Designing a minibinder for a bacterial thioredoxin domain-containing protein

The site on this bacterial thioredoxin domain-containing protein posed a problem of mixed chemistry. It was built mostly from loops, with aromatic rings, acidic and basic side chains, and exposed backbone all close together. A partner for such a surface has to cover the rings without burying unpaired charges. All structures and binding effects described here were computed rather than measured, and they may be mistaken.

Target sequence: MMPVKLRYFPIYAVVLATVLVGASPATAQVMKTPMVNKHLYSSTADAHADIAAALKQARLENKRVILDFGGDWCGDCQVLDIYMHQSPNAELVEKHFVVVHIDIGRFDKNTDVARTYNIPLNKGVPALAVLDARGKLLYSQKTGEFEDMRNMSSKSVTDFLNRWKA

Starting binder, 87 residues: QEQERAAREILAVIAALSPELRAKLKSRLAQFGVTPEDVAAQADGEMVADIRERFRGKPPDNDEELDDLVGMLLQYYMRNARRAAEQ

Computed backbone of the complex, before any changes:
């Protein structure tokens, strides 16, 4: 019969060392160079169709629509998406919003859609608009509020979601 | 000086492109009324670091990588030029 202490000691020591080294406020520092999701903004999607579908879903589920203009090349766009998938933002988005990612290419695509929703692309991306379920524009980003996400906290996204939730 | 160093780094990235890709980059920037020198004048350390990480210190050598670089250059240019004008 092997004593429990022998099997316990090597595993326990490794776990303790890992836990002590692994205590991590890593999220704030890692966001300077985010991992790139090459499928965040579809280059082939029909933005008008996606908005129409999002509005239909928003009506059925009593939600609002966020239009997120950006591109996969955009680091700040990647950080915004990462923050939207972290708690408590992920739960706020799931409960209150339908998010539509609209590809702007390299500032040369879907410019008609950006114009429709009062998004000045020359003020940088990511750029957000908020619609109610009937398609009424409630908010459009005019001043590059989120263009510098790599120097902003996840709380800035939380505050935005709380402000604009239904 | 930090800004002059960043400007030289951005111009070096552009100079390292093949002649074909460099011409395409200049044409894409010109659609926005911007020259490579305009972009470099607005360069900063964050821009340089981001570009170095994205391309792993190698110049873009295909259309997709060039398009990514164009997007990054325009985004940083517009951000930095706007902030300078607000000062």
């Amino acid at each position: 019969m092997m004593p429990v202490k022998l099997r316990y000691f090597p595993i326990y020591a490794v776990v303790l060392a890992t836990v002590l080294v692994g205590a991590s406020p890593a999220t704030a520092q890692v966001m300077k160079t985010p991992m790139v999701n090459k499928h965040l903004y579809s280059s082939t999607a029909d933005a008008h169709a996606d908005i129409a579908a999002a509005l239909k879903q928003a009506r059925l589920e009593n939600k609002r629509v966020i239009l997120d203009f950006g591109g996969d090349w955009c680091g700040d766009c990647q950080v915004l998406d990462i923050y939207m998938h972290q708690s408590p933002n992920a739960e706020l988005v799931e409960k209150h919003f339908v998010v539509v990612h609209i590809d702007i290419g390299r500032f040369d695509k879907n410019t008609d859609v950006a114009r429709t929703y009062n998004i000045p692309l020359n003020k940088g991306v990511p750029a957000l608009a908020v619609l109610d379920a009937r398609g009424k524009l409630l908010y459009s980003q005019k001043t590059g509020e989120f263009e510098d996400m790599r120097n902003m906290s996840s709380k800035s996204v939380t505050d935005f979601l709380n402000r604009w939730k239904a | 000086q930090e800004q002059e160093r960043a400007a030289r780094e951005i111009l070096a990235v552009i100079a390292a492109l093949s002649p074909e890709l460099r011409a395409k980059l200049k044409s894409r920037l010109a659609q926005f009324g911007v020259t490579p020198e305009d972009v470099a004048a607005q360069a900063d350390g964050e821009m340089v670091a981001d570009i170095r990480e994205r391309f792993r210190g190698k110049p873009p050598d295909n259309d997709e990588e060039l398009d990514d670089l164009v997007g990054m250059l325009l985004q940083y240019y517009m951000r930095n030029a706007r902030r300078a004008a607000e000062q």

The binder presented mainly helix 5 to the target, with support from helices 2 and 4. Each round mutated the parent sequence, meaning the best design up to that point, and was judged against it.

Round 1. L11E, S27E and M78W were made together. Binder Leu11 and Ser27, in helices 1 and 2, had no regular contact with the target, while Met78 in helix 5 lay against target Phe107 and Asn122. The variant was predicted to be a far weaker binder and was dropped. It could not be placed reliably on the target, so there were no new contacts to read. The glutamates may have disturbed the binder's own fold, but their effect could not be separated from that of the tryptophan.

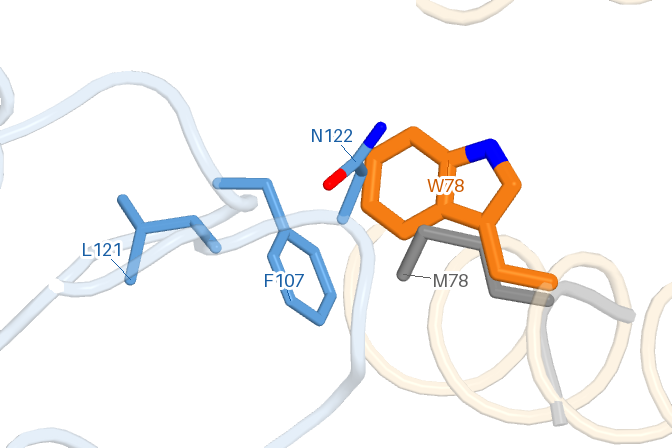
M78W beside target Phe107, Leu121 and Asn122, with the old side chain in gray, the new one in orange and target residues in blue. Dashes in these pictures mark polar contacts in a single prediction; a bond that most other predictions lack is treated as absent in the text.

Round 2. R28F, R79Q and R82S replaced three binder arginines. Arg28 had paired with target Asp108. In helix 5, Arg79 had formed salt bridges with target Asp76 and Asp148 and a hydrogen bond to the Glu147 backbone, while Arg82 had engaged target Glu147, Lys123 and the Asn122 backbone. On evaluation, this design was expected to bind much more weakly than the parent, and no credible complex emerged. Removing so much positive charge opposite the target's carboxylates was a plausible cause.

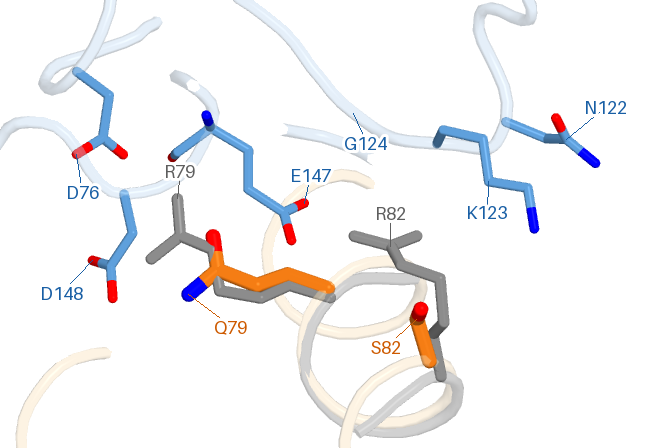
R79Q and R82S laid onto the parent's pose, near target Asp76, Asn122, Lys123, Glu147 and Asp148.

Round 3. Q75M and R79N both fell in helix 5. Binder Gln75 had rested against target Trp73 and Phe107 and hydrogen-bonded to the Val125 backbone, and Arg79 had faced the acidic cluster of Asp76, Glu147 and Asp148. Against the parent, the pair likely lost by a wide margin on predicted binding, with no dependable docking. Methionine lacks glutamine's hydrogen-bonding amide, and asparagine has neither arginine's reach nor its charge, so either might have been responsible.

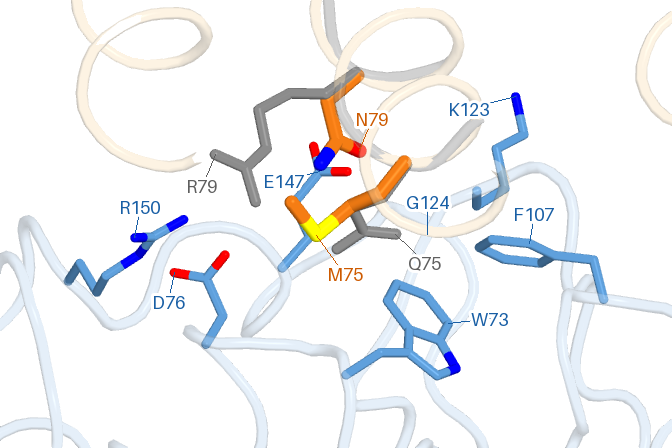
Q75M and R79N overlaid on the parent's pose, with target Trp73, Asp76, Phe107 and Glu147.

Round 4. E53Y and R83Y put tyrosines where binder Glu53, in helix 4, had touched target Thr33 and where Arg83, in helix 5, had paired with target Asp148. According to the model, they probably impaired recognition severely, and the binding geometry became uncertain. Tyrosine cannot supply an ion pair to Asp148, although the extra bulk at position 53 may also have mattered.

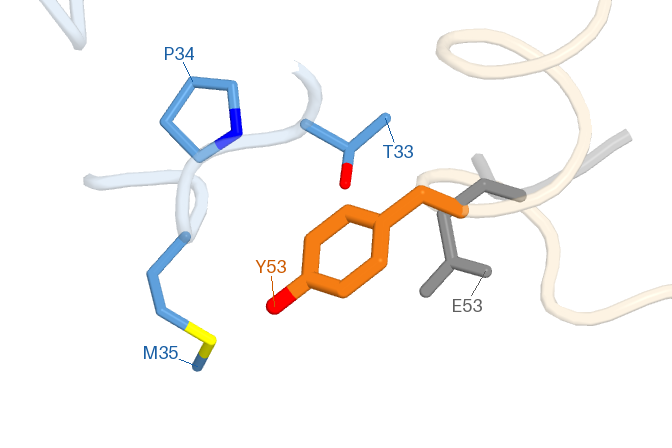
E53Y next to target Thr33, Pro34 and Met35.

Round 5. R28W and R79A changed the binder arginines that had paired with target Asp108 and with the acidic cluster, respectively. The result was a far weaker predicted binder than the parent, without a trustworthy placement. Alanine offers nothing to those carboxylates, and the tryptophan in helix 2 evidently did not compensate.

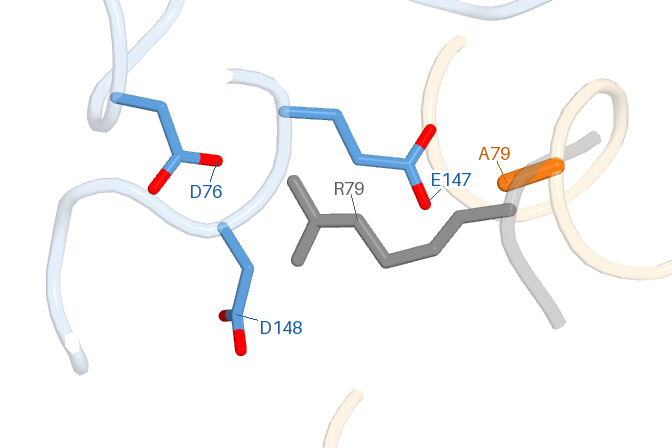
R79A facing target Asp76, Glu147 and Asp148.

Round 6. E64N and R79S altered binder Glu64, which had formed a salt bridge with target Lys38 from the start of helix 5, and Arg79 at the acidic cluster. This design was computed to bind much more weakly than the parent and found no convincing position. Loss of Arg79 had become a recurring suspect, though it had always been accompanied by other mutations.

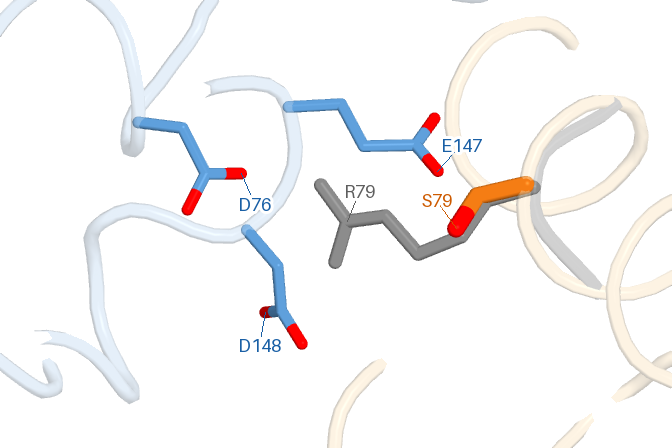
R79S superimposed on the parent's pose, opposite target Asp76, Glu147 and Asp148.

Round 7. F32Y added a hydroxyl to binder Phe32, which had leaned on target Phe107 from helix 2, and M72L replaced a helix 5 methionine that had only grazed target Trp73. In the predicted comparison with the parent, the pair likely lost heavily. No reliable complex was obtained, and the contacts did not explain why such conservative changes cost so much.

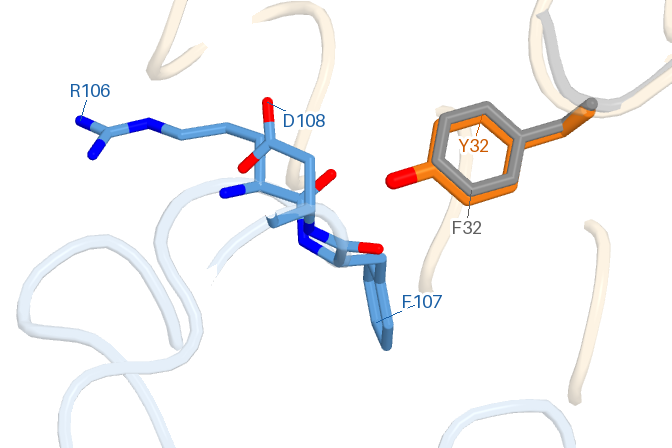
F32Y placed on the parent's pose, near target Arg106, Phe107 and Asp108.

Round 8. F32H, E46Q and M78W were combined. Binder Phe32 had touched target Phe107, Glu46 in helix 4 had sat close to the like charge of target Asp148, and Met78 had lain against target Phe107 and Asn122. By the model's account, the trio probably enhanced recognition greatly, and it became the parent sequence. His32 stayed against Phe107 and added a hydrogen bond to the target's Arg106 backbone. Gln46 only brushed target Arg150, and Trp78 kept the methionine's partners. Binder Gln31 and Arg28 now met Arg106, while the Glu53 contact, the Glu64 salt bridge and Asp67's backbone hydrogen bond disappeared. Relief of charge repulsion, a new polar contact and a broader ring could each have helped. Trp78 was clearly tolerated here, which cast suspicion on the glutamates of round 1.

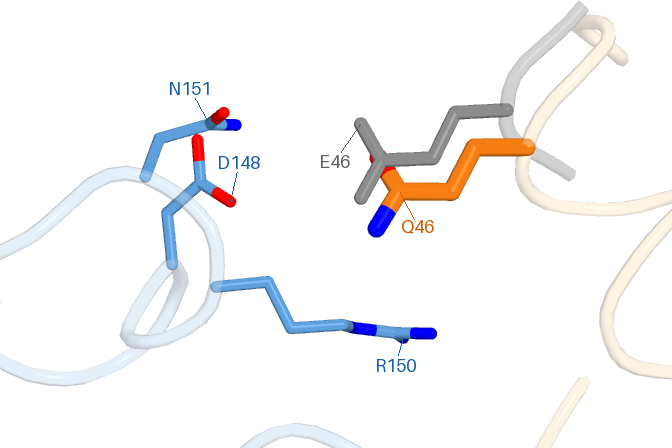
E46Q beside target Asp148, Arg150 and Asn151.

Round 9. R28D, R82S and R83A were made on the new parent. Binder Arg28 had pressed against the similarly charged target Arg106. Arg82 had engaged target Asn122, Lys123 and Glu147, and Arg83 had paired with target Glu147 and Asp148. The variant was predicted to be a far weaker binder, with no well-defined docking. An aspartate might have suited Arg106, but any benefit was probably swamped by removing two arginines from the acidic cluster.

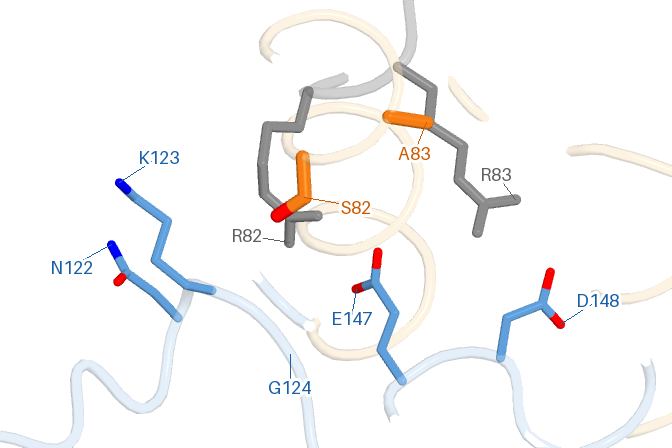
R82S and R83A laid onto the parent's pose, with target Asn122, Lys123, Glu147 and Asp148.

Round 10. D68W and Q75Y put large rings on helix 5. Binder Asp68 had touched target Trp73, and Gln75 had nestled among target Trp73, Phe107 and Val125, bonding to the last one's backbone. When evaluated, this design was expected to bind much more weakly than the parent. Trp68 spread over target Asn37, Asp72 and Trp73, while Tyr75 reached target Cys74 and hydrogen-bonded to Asp76. The binder shifted, however, losing the Val125 backbone bond and Gln31's bond to target Arg106. The rings seemed to gain contact at the expense of the overall fit.

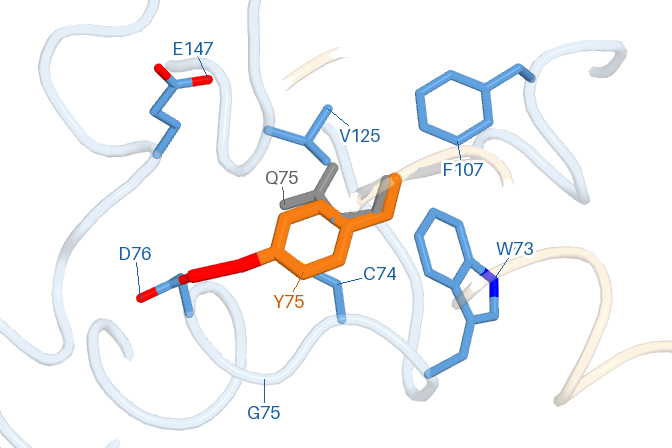
Q75Y, with the old binder laid onto the new pose, among target Trp73, Cys74, Asp76, Phe107 and Val125.

Round 11. R28Y and Q31E changed the helix 2 residues facing target Arg106. Binder Arg28 had lain against it, charge against like charge, and Gln31 had hydrogen-bonded to it. Against the parent, the pair likely won on predicted binding, and both mutations were carried forward. Tyr28 kept the contact without the positive charge, and Glu31 formed a salt bridge. A ring and a carboxylate are both natural partners for arginine, which probably accounted for the gain, though neither was tested alone.

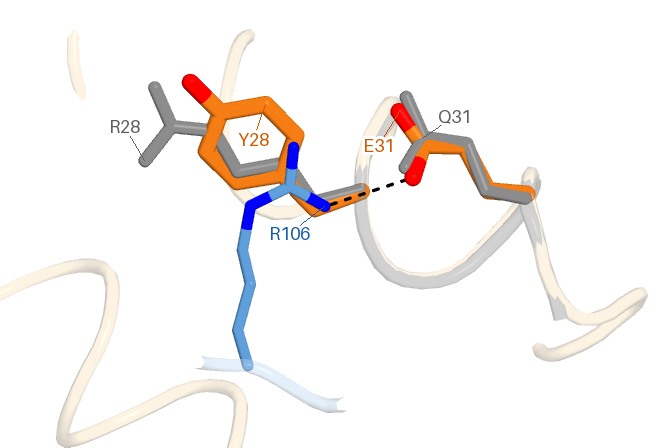
R28Y and Q31E next to target Arg106.

Round 12. Q46M, L74A and R79N came next. Binder Gln46 had skimmed target Arg150, Leu74 in helix 5 had lain against target Phe107, and Arg79 had bridged target Asp76, Glu147 and Asp148. In the model, these mutations probably damaged recognition badly, leaving the binder's position unresolved. Less hydrophobic cover for Phe107 may have compounded the loss of Arg79's charge.

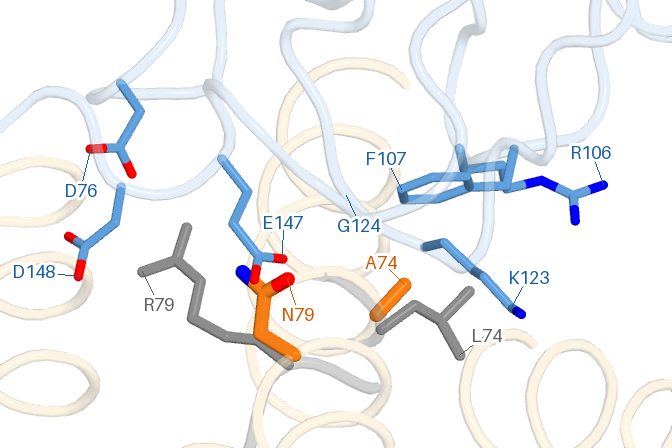
R79N and L74A overlaid on the parent's pose, near target Asp76, Phe107, Glu147 and Asp148.

Round 13. Q46E, D67Q and R83Y each altered a charge. Binder Gln46 had been at the fringe of target Arg150, Asp67 in helix 5 had paired with target Arg106, and Arg83 with target Glu147 and Asp148. The variant was a far weaker predicted binder than the parent. It sat differently, with Glu46 making no lasting contact, Gln67 grazing target Val36 and Tyr83 lying against target Leu121 and Asn122. Losing salt bridges at both ends of the helix probably let it slip.

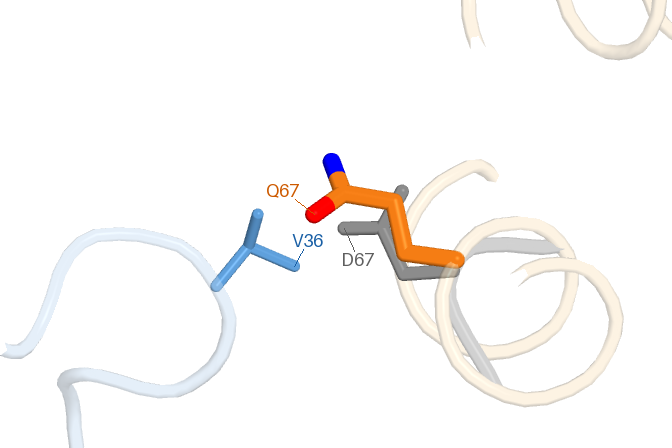
D67Q near target Val36, with the old binder laid onto the new pose.

Round 14. M72Q, Q75Y and W78F all lay in helix 5. Binder Met72 had rested on target Trp73, Gln75 had bonded to the target's Val125 backbone, and Trp78 had covered target Phe107 and Asn122. This design was computed to bind more weakly than the parent. Gln72 added a hydrogen bond to the Trp73 backbone, and Phe78 kept the tryptophan's partners. Tyr75 bonded to target Asp76 and the Glu147 backbone instead of Val125, while binder Arg79 lost its own bond to that Glu147 backbone. The tyrosine may have competed with Arg79, although the smaller ring at position 78 could also have contributed.

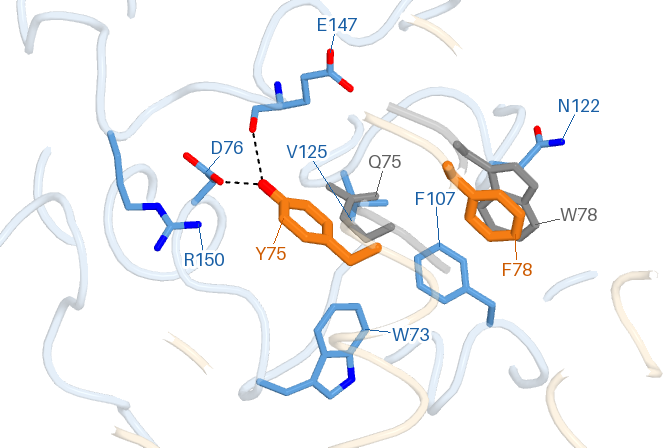
Q75Y and W78F among target Trp73, Asp76, Phe107, Asn122, Val125 and Glu147.

Round 15. E31R, Y76V and R79Y replaced binder Glu31, which had paired with target Arg106, Tyr76 in helix 5, which had lightly touched target Arg150, and Arg79 at the acidic cluster. Compared with the parent, the combination likely lost heavily on predicted binding and gave no credible complex. It presumably restored repulsion at Arg106 while depriving the carboxylates of their main partner.

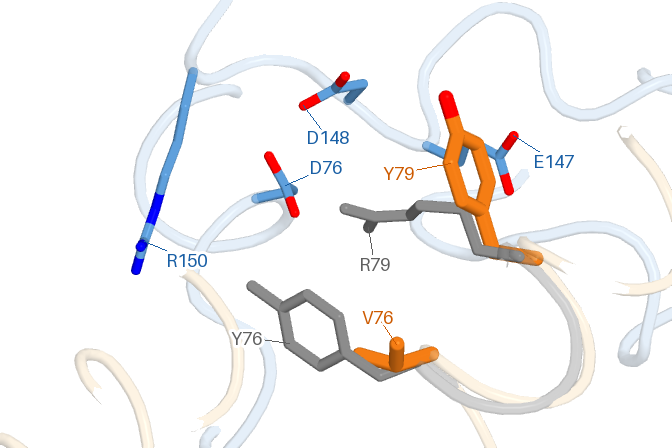
R79Y and Y76V superimposed on the parent's pose, with target Asp76, Glu147, Asp148 and Arg150.

Round 16. L74Y enlarged binder Leu74, which had touched target Phe107, and R82E reversed the charge of Arg82, which had engaged target Glu147, Lys123 and the Asn122 backbone. The model indicated that they probably impaired recognition sharply. Glu82 formed a salt bridge with Lys123 but gave up Glu147 and Asn122. Tyr74 touched both target Arg106 and Phe107, while binder His32 lost contact with Phe107. The new ion pair seemed a poor trade, and the tyrosine may have crowded out the histidine.

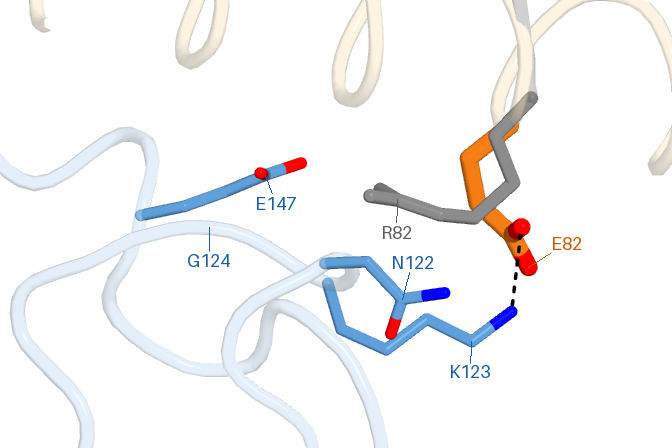
R82E beside target Asn122, Lys123, Gly124 and Glu147.

Round 17. H32Q and R54Y changed binder His32, which had lain against target Phe107, and Arg54 in helix 4, which had touched target Trp73 and hydrogen-bonded to the target's Asp72 backbone. The variant was predicted to be about as effective a binder as the parent, which was retained. Gln32 made only glancing contact with Phe107, and Tyr54 traded the hydrogen bond for contact with target Val36 while staying against Trp73. Either both positions were tolerant, or a gain offset a loss.

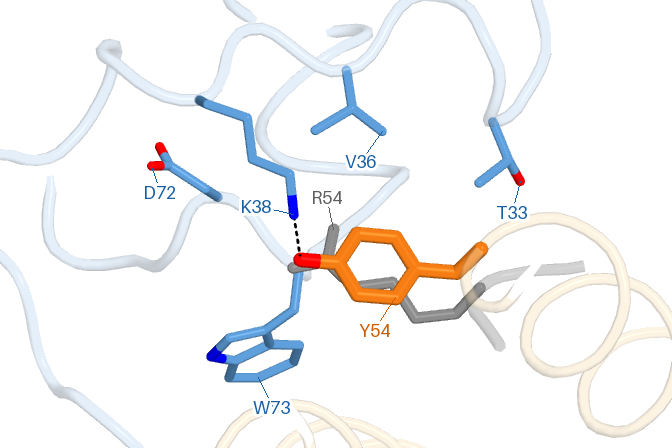
R54Y near target Thr33, Val36, Lys38, Asp72 and Trp73.

The best design overall was the one from round 11, carrying R28Y, Q31E, F32H, E46Q and M78W. It was predicted to bind far better than the starting sequence, and its interface was modelled with confidence.

Final binder: QEQERAAREILAVIAALSPELRAKLKSYLAEHGVTPEDVAAQADGQMVADIRERFRGKPPDNDEELDDLVGMLLQYYWRNARRAAEQ

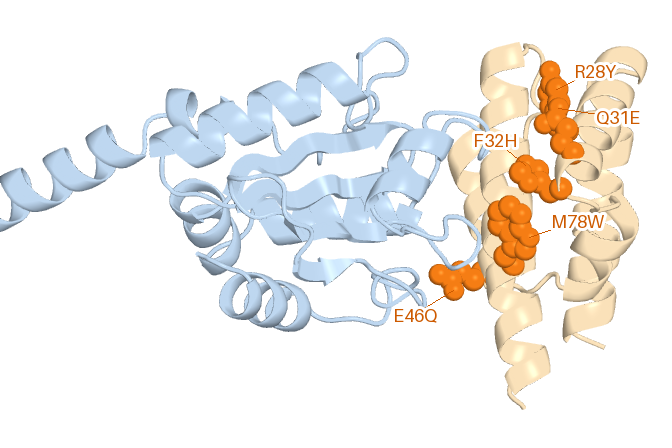
The whole final complex, with the target in pale blue, the binder in pale orange and the side chains that differ from the start as orange spheres.

Since every round combined mutations, the lessons for single positions remained inferences. The predictions favored long, positive side chains at binder positions 79, 82 and 83, facing target Asp76, Glu147 and Asp148, and a neutral residue nearby at 46. Every variant that replaced one of those arginines fared far worse. Target Arg106 called for the opposite chemistry: carboxylates at binder positions 31 and 67, and an uncharged ring at 28.

Between these charged regions, the predictions favored covering target Phe107 with binder Leu74 and Trp78, and covering target Trp73 with Met72 and Gln75, whose amide also reached the Val125 backbone. Binder positions 32 and 54 allowed some latitude. They disfavored like charges facing each other, shortened or neutralized arginines on helix 5, and bulky rings at 68, 74 or 75, where extra contacts came with the loss of existing ones.